How does a binder grip a surface that offers so little to hold? The site on this target, a FAS1 domain-containing protein from Flavihumibacter petaseus (possibly a single domain of it), is mostly helical and rich in serine, threonine and alanine, with scattered leucines. A partner must cover its nonpolar patches without stranding its hydroxyl groups.

Target sequence: MLGAGSSLLTSLASNPNLSSFASLLQTPGLDKALGSALKGDFTMLAPTNSALSGLGQDALTNLTKSENIDQLAGMLKNQIVPGKLDASQLAAGGVKTAGGNNLNLGTAQLGEMIKGKNFNIIPVDQLLK

Starting binder: SDDEARANVIGIFIFDKFVRKLHKKGIEKAEEIKKEFRKELKKKLPPDFVKRDMRLYDLVIEHLKN

Predicted starting complex, target first:
Amino acid sequence: MLGAGSSLLTSLASNPNLSSFASLLQTPGLDKALGSALKGDFTMLAPTNSALSGLGQDALTNLTKSENIDQLAGMLKNQIVPGKLDASQLAAGGVKTAGGNNLNLGTAQLGEMIKGKNFNIIPVDQLLK
Amino acid sequence: SDDEARANVIGIFIFDKFVRKLHKKGIEKAEEIKKEFRKELKKKLPPDFVKRDMRLYDLVIEHLKN
């Protein structure tokens, strides 16, 4: 899923508001650490470039350290929902993330959905908790 | 390591600038812009990191051509 020529990575990287997240997904070890989270159909709540820059450079540097790869994977699993869902289905509640937690949109604002063959990408203006 | 993590973050921000500039200037400028950004990456990153990061640039250019 995160390898070269990946449809997900291409869709993220080619969107000017999601390019930082695409680059973040290339962090070494992340594909292995995510395991089966991207297997099958899924919905990715992808943080925008402004959401990632809002963390600050120090926080982002810490997240990309090799010793923190499981922490990064855990955070990203809360951005991934099994199945191809749209915004209204996500807002209806009762959705669990790939990390096993109940999806909590909080005050997050969702952008325009991008469809792939086995995925939906929904831009989000913050990292979800 | 700290050096690897710093290189990853530098790559993230520079790639973001590339994508924004490519969308603003258009795909016909892609090779010119890629050459400009490769030079910036070489100034800031070790050769192996430059090689890795430039693959993403090529992916975006190929996608936008189609």

This 66-residue minibinder meets the target through helices 1 and 3. Nothing here is measured in a laboratory: every structure and outcome comes from computational prediction. Each candidate adds substitutions, always in the binder, to the best design so far, called the incumbent.

## Candidate 1

Does R6K/R20Q/K34L enhance predicted binding? Binder Arg6 and Arg20 graze the target's Thr61 and Pro16, respectively, while Lys34 in helix 2 has no steady contact.

Result: Yes, predicted binding improves, and this becomes the incumbent. Gln20 hydrogen-bonds to the backbone of target Pro16, while the other two positions behave as before. The neutral amide may explain the gain, though it is not tested alone.

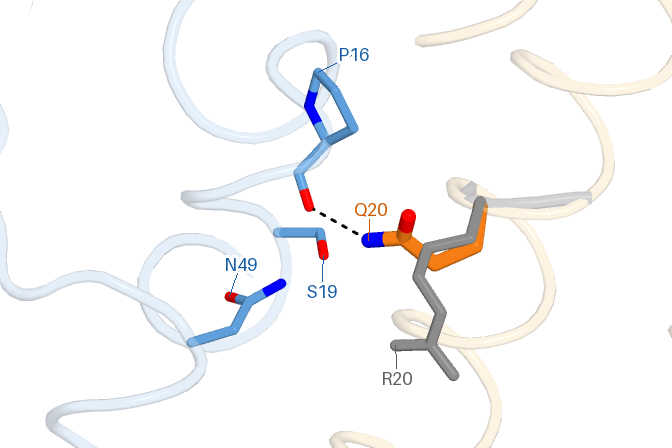
R20Q near target Pro16, Ser19 and Asn49, with the old side chain gray, the new one orange and target residues blue. Here and below, any dashes link polar atoms that lie close in one sampled model; the text counts only contacts that most of the models share.

## Candidate 2

Assume F13M/K51E/D58S is introduced. Is binding predicted to drop? Binder Phe13 rests on target Gln57 and Leu60; Lys51 and Asp58 have no lasting contact.

Result: Yes, it is predicted to drop sharply, and no reliable complex emerges. Flexible methionine may be a poor replacement for a broad aromatic face.

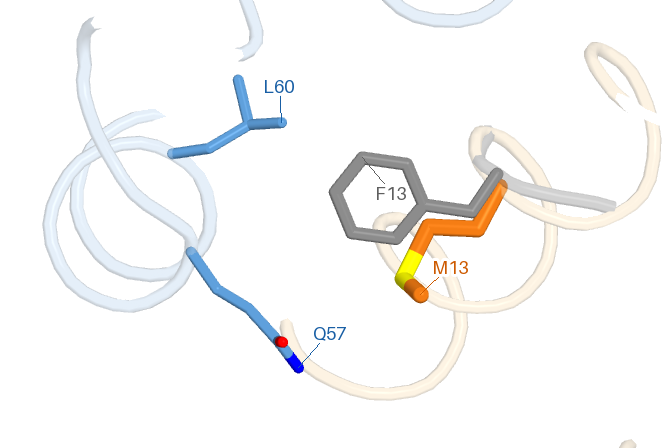
F13M beside target Gln57 and Leu60.

## Candidate 3

Does A5G/I12L/F13A/F15A do anything to predicted binding? In helix 1, Ala5 meets target Thr61, Thr64 and Lys65, and Ile12 covers Ser20, Ser23 and Leu24. Phe13 lies on the target's Gln57 and Leu60, and Phe15 on its Ala13 and Ser19.

Result: Yes, it weakens predicted binding, leaving the placement uncertain. Removing two rings sacrifices nonpolar surface, and glycine may loosen the helix.

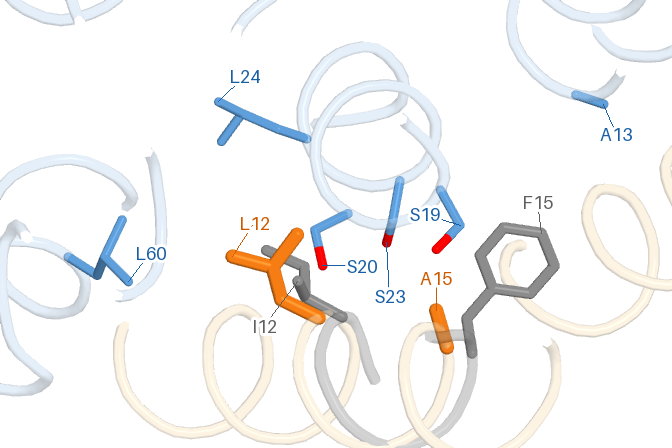
I12L/F15A among target Ala13, Ser19, Ser20, Ser23 and Leu24.

## Candidate 4

Any predicted benefit from G11P/F13Q/D16E? Binder Gly11 brushes target Ser23, Phe13 covers Gln57 and Leu60, and Asp16 hydrogen-bonds to Ser19 and Asn49.

Result: None; it is a predicted liability. Glu16 bonds to target Ser20 and Asn49, and Glu4 to Ser66, but Gln13 only skims Gln57. Binder Ala5 and Gln20 lose their hydrogen bonds, perhaps because proline distorts helix 1.

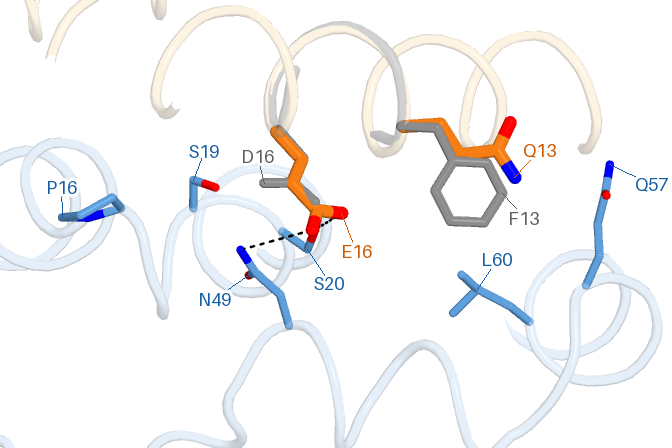
D16E/F13Q near target Ser19, Ser20, Asn49, Gln57 and Leu60.

## Candidate 5

Does F13M/R38E/R55K/D58S improve modelled binding? Binder Phe13 contacts target Gln57 and Leu60, Arg55 leans on Ala4, and Arg38 and Asp58 have no steady partner.

Result: No, it reduces modelled binding. Met13 loses target Leu60 and scarcely reaches Gln57, Lys55 only grazes Ala4, and binder Leu56 leaves Ser23. Thinner packing is the likely cost.

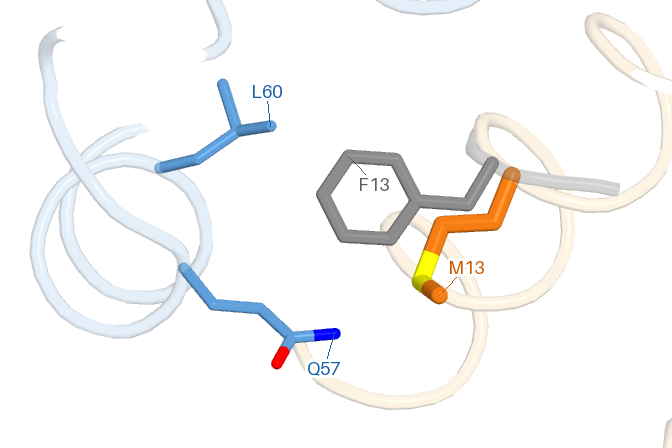
F13M with target Gln57 and Leu60.

## Candidate 6

Suppose we make F13V/V19L/Q20K. Is binding predicted to fall? Binder Phe13 sits against target Gln57 and Leu60, Val19 against Pro16 and Ser19, and Gln20 bonds to the Pro16 backbone.

Result: Yes, it is predicted to fall steeply, with no dependable binding mode. Valine may be too short at 13 and leucine too long at 19.

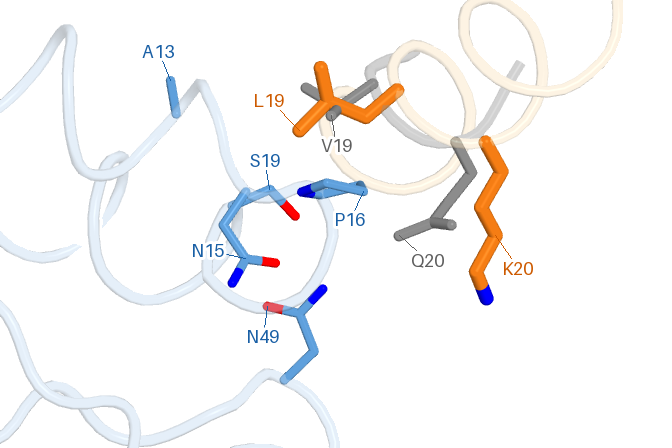
V19L/Q20K near target Pro16, Ser19 and Asn49.

## Candidate 7

Does D16L/H23L/R52H/R55M affect predicted binding at all? Binder Asp16 bonds to target Ser19 and Asn49, and His23 rests on Pro16 while bonding to the Ser14 backbone. Arg52 skims Gln26 and Pro28, and Arg55 meets Ala4.

Result: Yes, it greatly weakens predicted binding, and the docking is unresolved. Leucine side chains cannot hydrogen-bond, so polar target groups may be left unsatisfied.

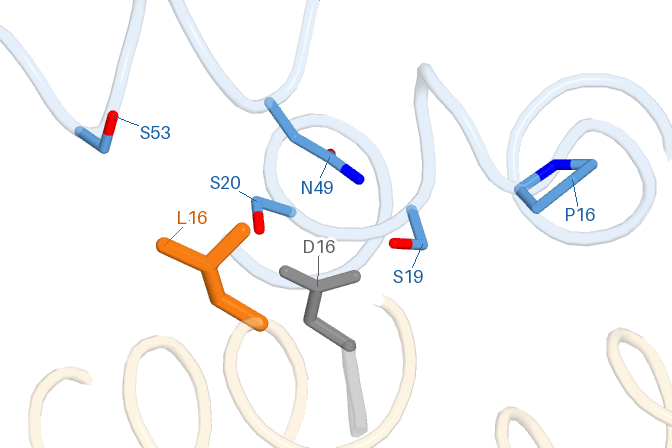
D16L beside target Ser19, Ser20 and Asn49.

## Candidate 8

Is any gain expected from F15L/Q20V/H23R/R52H? Binder Phe15 covers target Ala13 and Ser19, Gln20 and His23 bond to the backbones of Pro16 and Ser14, and Arg52 brushes Gln26 and Pro28.

Result: None; a large loss is predicted, without a trustworthy complex. Losing a ring while disturbing two hydrogen bonds could account for it.

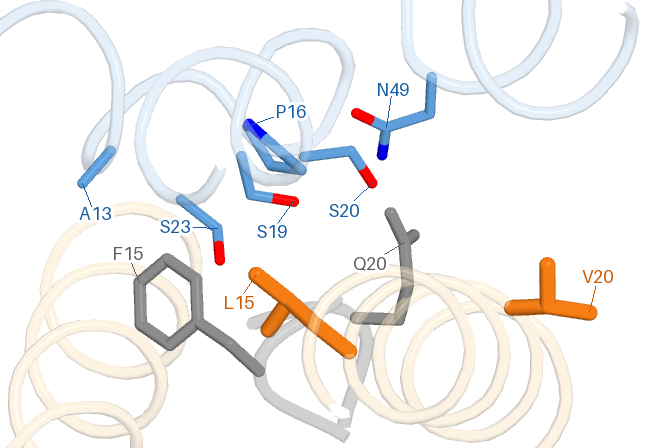
F15L/Q20V near target Ala13, Pro16 and Ser19.

## Candidate 9

Does S1R/D2M/R52Q enhance computed binding? Binder Ser1 has no steady contact, Asp2 lies near the like-charged target Glu67, and Arg52 lightly touches Gln26 and Pro28.

Result: No, computed binding declines. Arg1 and Met2 find no partner, and Gln52 just reaches target Met1 and Gln26. Removing a repulsion should help, so the contacts leave this loss unexplained.

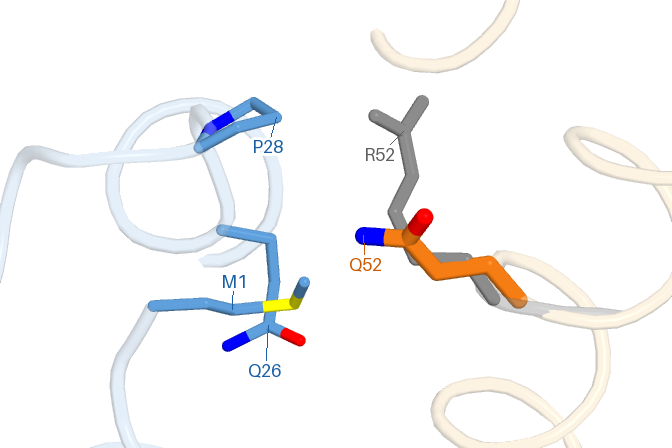
R52Q near target Met1, Gln26 and Pro28.

## Candidate 10

Assume S1D/I12N/H63N is introduced. Is binding predicted to drop? Binder Ser1 is unengaged, Ile12 lies across target Ser20, Ser23 and Leu24, and His63 meets Thr10 and Ser14.

Result: Yes, the predicted drop is large, and the binder cannot be placed with confidence. A polar amide at 12 probably suits the patch around target Leu24 poorly.

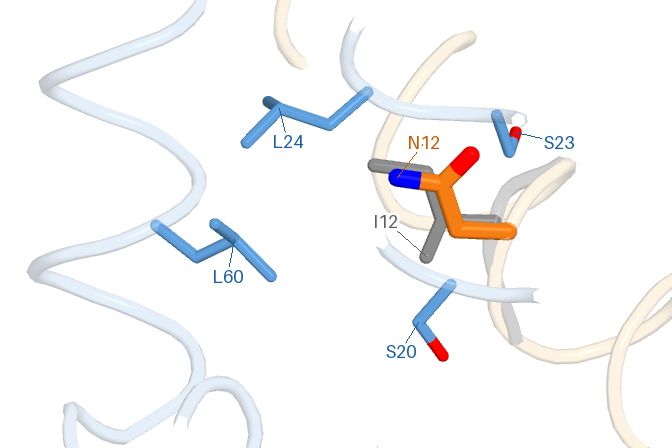
I12N, laid onto the incumbent's pose, by target Ser20, Ser23 and Leu24.

## Candidate 11

Does D16K/Q20D/L56H do anything to modelled binding? Binder Asp16 bonds to target Ser19 and Asn49, Gln20 bonds to the Pro16 backbone, and Leu56 nestles against Leu9, Ser23 and Gln26.

Result: Yes, modelled binding is much weaker, with no convincing arrangement. Aspartate cannot normally donate to a backbone carbonyl, and histidine may be too polar beside target Leu9.

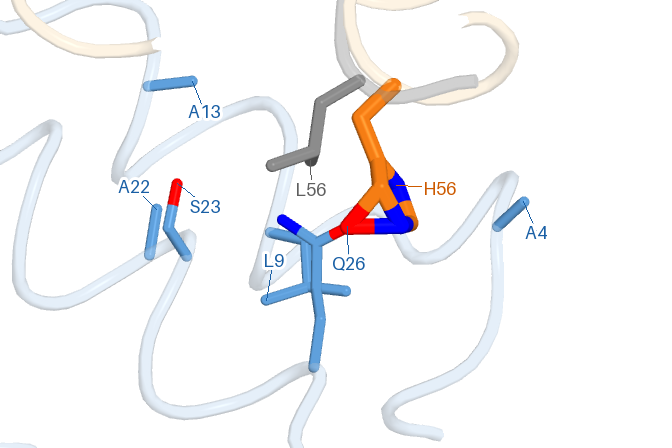
L56H among target Leu9, Ser23 and Gln26.

## Candidate 12

Any predicted benefit from D2Y/D16T/Y57A/V60L? Binder Asp2 sits near target Glu67, Asp16 bonds to Ser19 and Asn49, and Val60 touches Ala13 and Ser14. Tyr57 has no steady contact.

Result: Yes, a large predicted benefit, making this the incumbent. Tyr2 lies against target Lys65, Thr16 bonds to both the side chain and backbone of Ser20, and binder Leu60 keeps valine's partners. Binder Ser1 and Arg52 gain hydrogen bonds to target Ser66 and Gln26, and Phe15 reaches Ser23. Some contacts go, including Gln20's bond and Phe13's hold on target Leu60. Replacing two charges with neutral groups that fit plausibly helps, but no substitution can be credited alone.

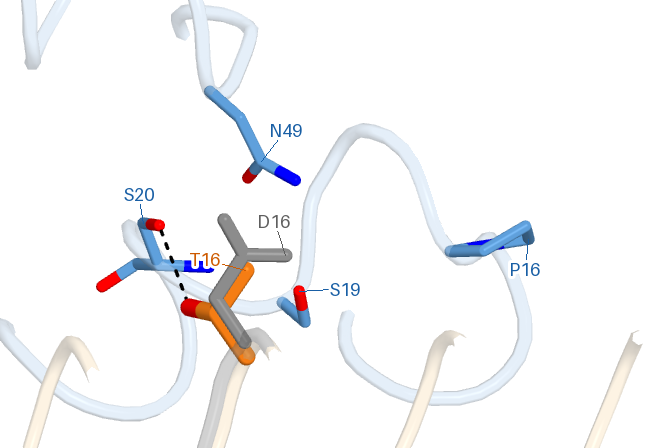
D16T beside target Ser19, Ser20 and Asn49.

## Candidate 13

Does A5K/N8S/V9A/R52P strengthen predicted binding? Binder Ala5 contacts target Thr61 and Lys65, Asn8 grazes Thr27, Pro28 and Thr64, Val9 covers Leu60 and Thr61, and Arg52 bonds to the Gln26 backbone.

Result: No, it greatly reduces predicted binding. Ser8 settles on target Thr64, but Lys5 loses Thr61, Ala9 loses Leu60, and the hydrogen bonds from binder positions 1 and 52 vanish. Lys5 may also repel target Lys65.

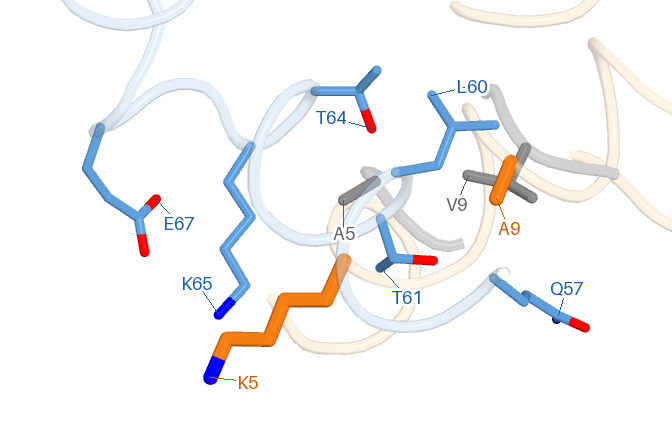
A5K/V9A near target Leu60, Thr61 and Lys65.

## Candidate 14

Suppose we make F15Y/V19Q/L56F. Is binding predicted to fall? Binder Phe15 spans target Ala13, Ser19 and Ser23, Val19 meets Pro16 and Ser19, and Leu56 meets Leu9 and Gln26.

Result: Yes, it is predicted to fall sharply, and the bound position becomes uncertain. All three side chains grow, which suggests crowding.

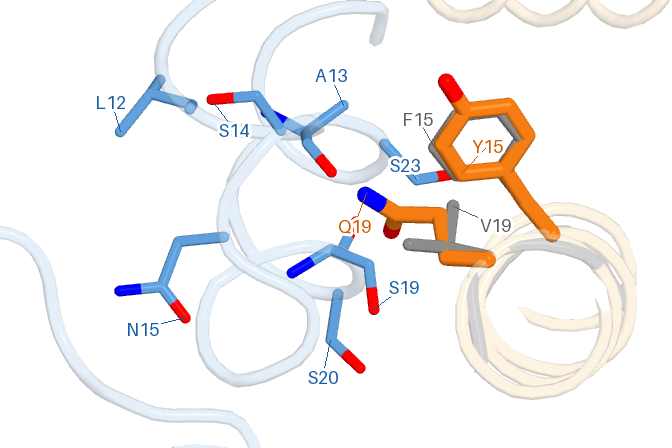
F15Y/V19Q, overlaid on the incumbent's pose, near target Ala13, Ser19 and Ser23.

## Candidate 15

Does S1P/I12V/T16P/L60F change computed binding at all? Binder Ser1 and Thr16 bond to target Ser66 and Ser20, Ile12 covers Ser20, Ser23 and Leu24, and binder Leu60 touches Ala13 and Ser14.

Result: Yes, it weakens computed binding. Val12 keeps its partners and adds backbone hydrogen bonds, but both prolines forfeit the bonds their predecessors made. Phe60 reaches target Ala13, Ser19 and Ala22, possibly displacing binder Phe15, which loses Ala13 and Ser23.

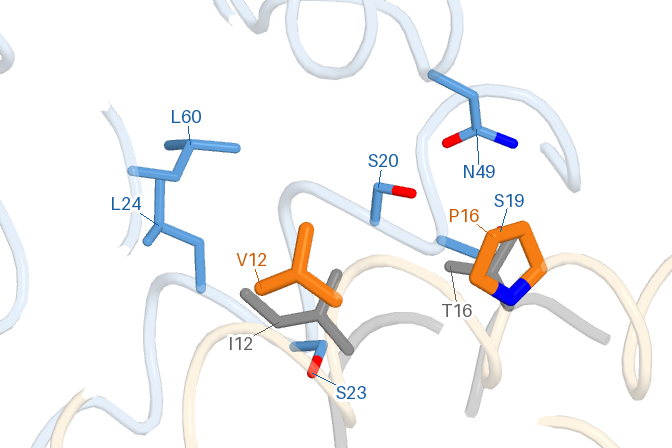
I12V/T16P by target Ser19, Ser20, Ser23 and Leu24.

## Candidate 16

Is any gain expected from A5V/I12W/H23M/L60Y? Binder Ala5 meets target Thr61 and Lys65, and Ile12 meets Ser20, Ser23 and Leu24. His23 bonds to the Ser14 backbone, and binder Leu60 rests on Ala13 and Ser14.

Result: None; the predicted loss is severe, with no credible docking. Added bulk may hold the helices off the target, and methionine cannot reproduce histidine's bond.

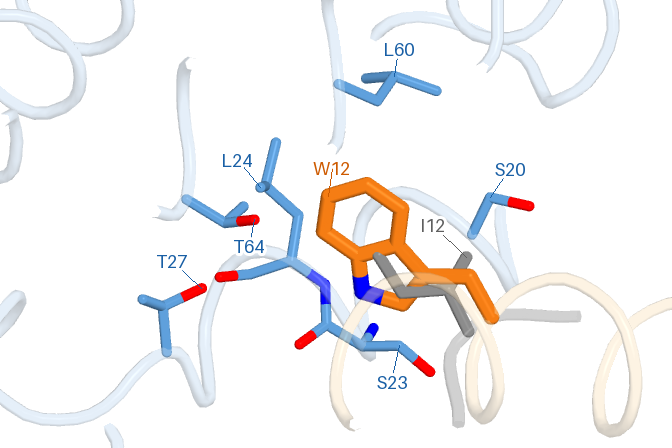
I12W among target Ser20, Ser23, Leu24 and Thr27.

## Candidate 17

Does I12F/F15Y/R52H/D53S enhance modelled binding? Binder Ile12 and Phe15 together cover target Ala13, Ser19, Ser20, Ser23 and Leu24, while Arg52 and Asp53 both bond to Gln26.

Result: No, modelled binding is far weaker, and no placement is reliable. Larger groups may crowd helix 1, while shorter ones may miss target Gln26.

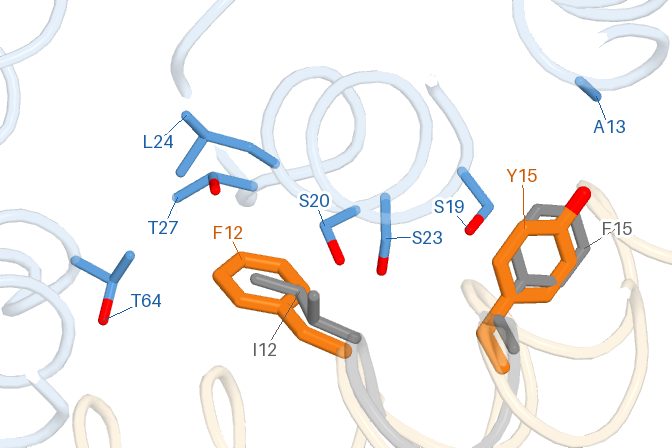
I12F/F15Y near target Ala13, Ser19, Ser20, Ser23 and Leu24.

## Candidate 18

Assume Y2W/N8H/I12V/T16D is introduced. Is binding predicted to drop? Binder Tyr2 lies on target Lys65, Asn8 skims Thr27, Pro28 and Thr64, Ile12 covers Ser20, Ser23 and Leu24, and Thr16 bonds to Ser20.

Result: Yes, it is predicted to drop. Trp2 adds target Thr61, His8 bonds to Thr27, and binder Gln20 regains its bond. However, Val12 loses target Leu24, and Asp16 trades Ser20 for Ser19 and Asn49. These central changes may outweigh the gains.

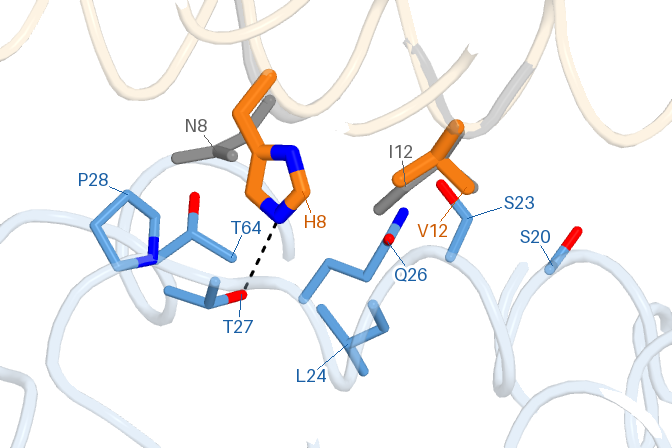
N8H/I12V near target Ser20, Ser23, Leu24, Thr27 and Thr64.

## Candidate 19

Does S1A/Y2W/R52Y/R55L do anything to predicted binding? Binder Ser1 and Arg52 bond to target Ser66 and Gln26, Tyr2 rests on Lys65, and Arg55 on Ala4.

Result: Yes, it greatly weakens predicted binding. Ala1, Trp2 and Leu55 hold no steady contact, and Tyr52 only brushes target Gln26 and Pro28. The interface's edges appear to come loose.

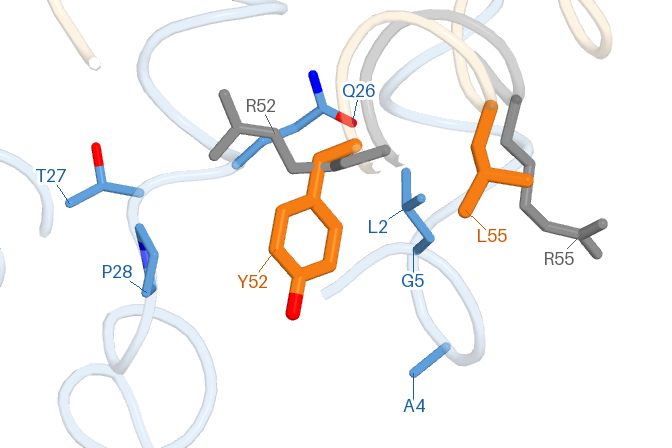
R52Y/R55L near target Ala4, Gln26 and Pro28.

## What the predictions favor

The best design is candidate 12, which carries R6K/R20Q/K34L and D2Y/D16T/Y57A/V60L. It is predicted to bind far better than the start, with a confidently modelled interface.

Final binder: SYDEAKANVIGIFIFTKFVQKLHKKGIEKAEEILKEFRKELKKKLPPDFVKRDMRLADLLIEHLKN

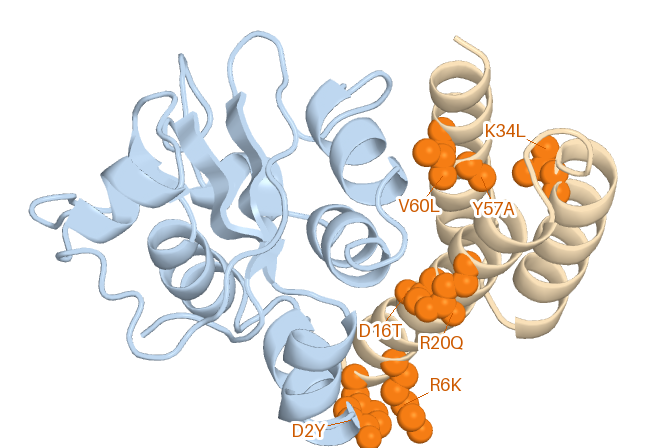
The final complex, with the target pale blue, the binder pale orange and side chains that differ from the start as orange spheres.

Because substitutions always come in groups, preferences at single positions are inferences. The predictions favor closely fitted nonpolar side chains. On binder helix 1, these are Ala5 and Val9 against target Thr61, Ile12 against Leu24 and its neighboring serines, Phe15 over Ala13, and Val19 on Pro16. Phe13 also seems worth keeping, although its contacts fade in the final design. On helix 3, binder Leu56 and Leu60 cover target Leu9 and Ala13.

Around this packing, the predictions favor well-placed hydrogen bonds: binder Thr16 to target Ser20, His23 to Ser14, Arg52 and Asp53 to Gln26, and Ser1 to Ser66. At the edges, binder Tyr2 and Arg55 rest on target Lys65 and Ala4. The predictions argue against extra bulk at binder positions 12, 15 and 19, polar groups at 12 and 56, prolines within the contacting helices, and side chains that cannot hydrogen-bond at 16 and 23.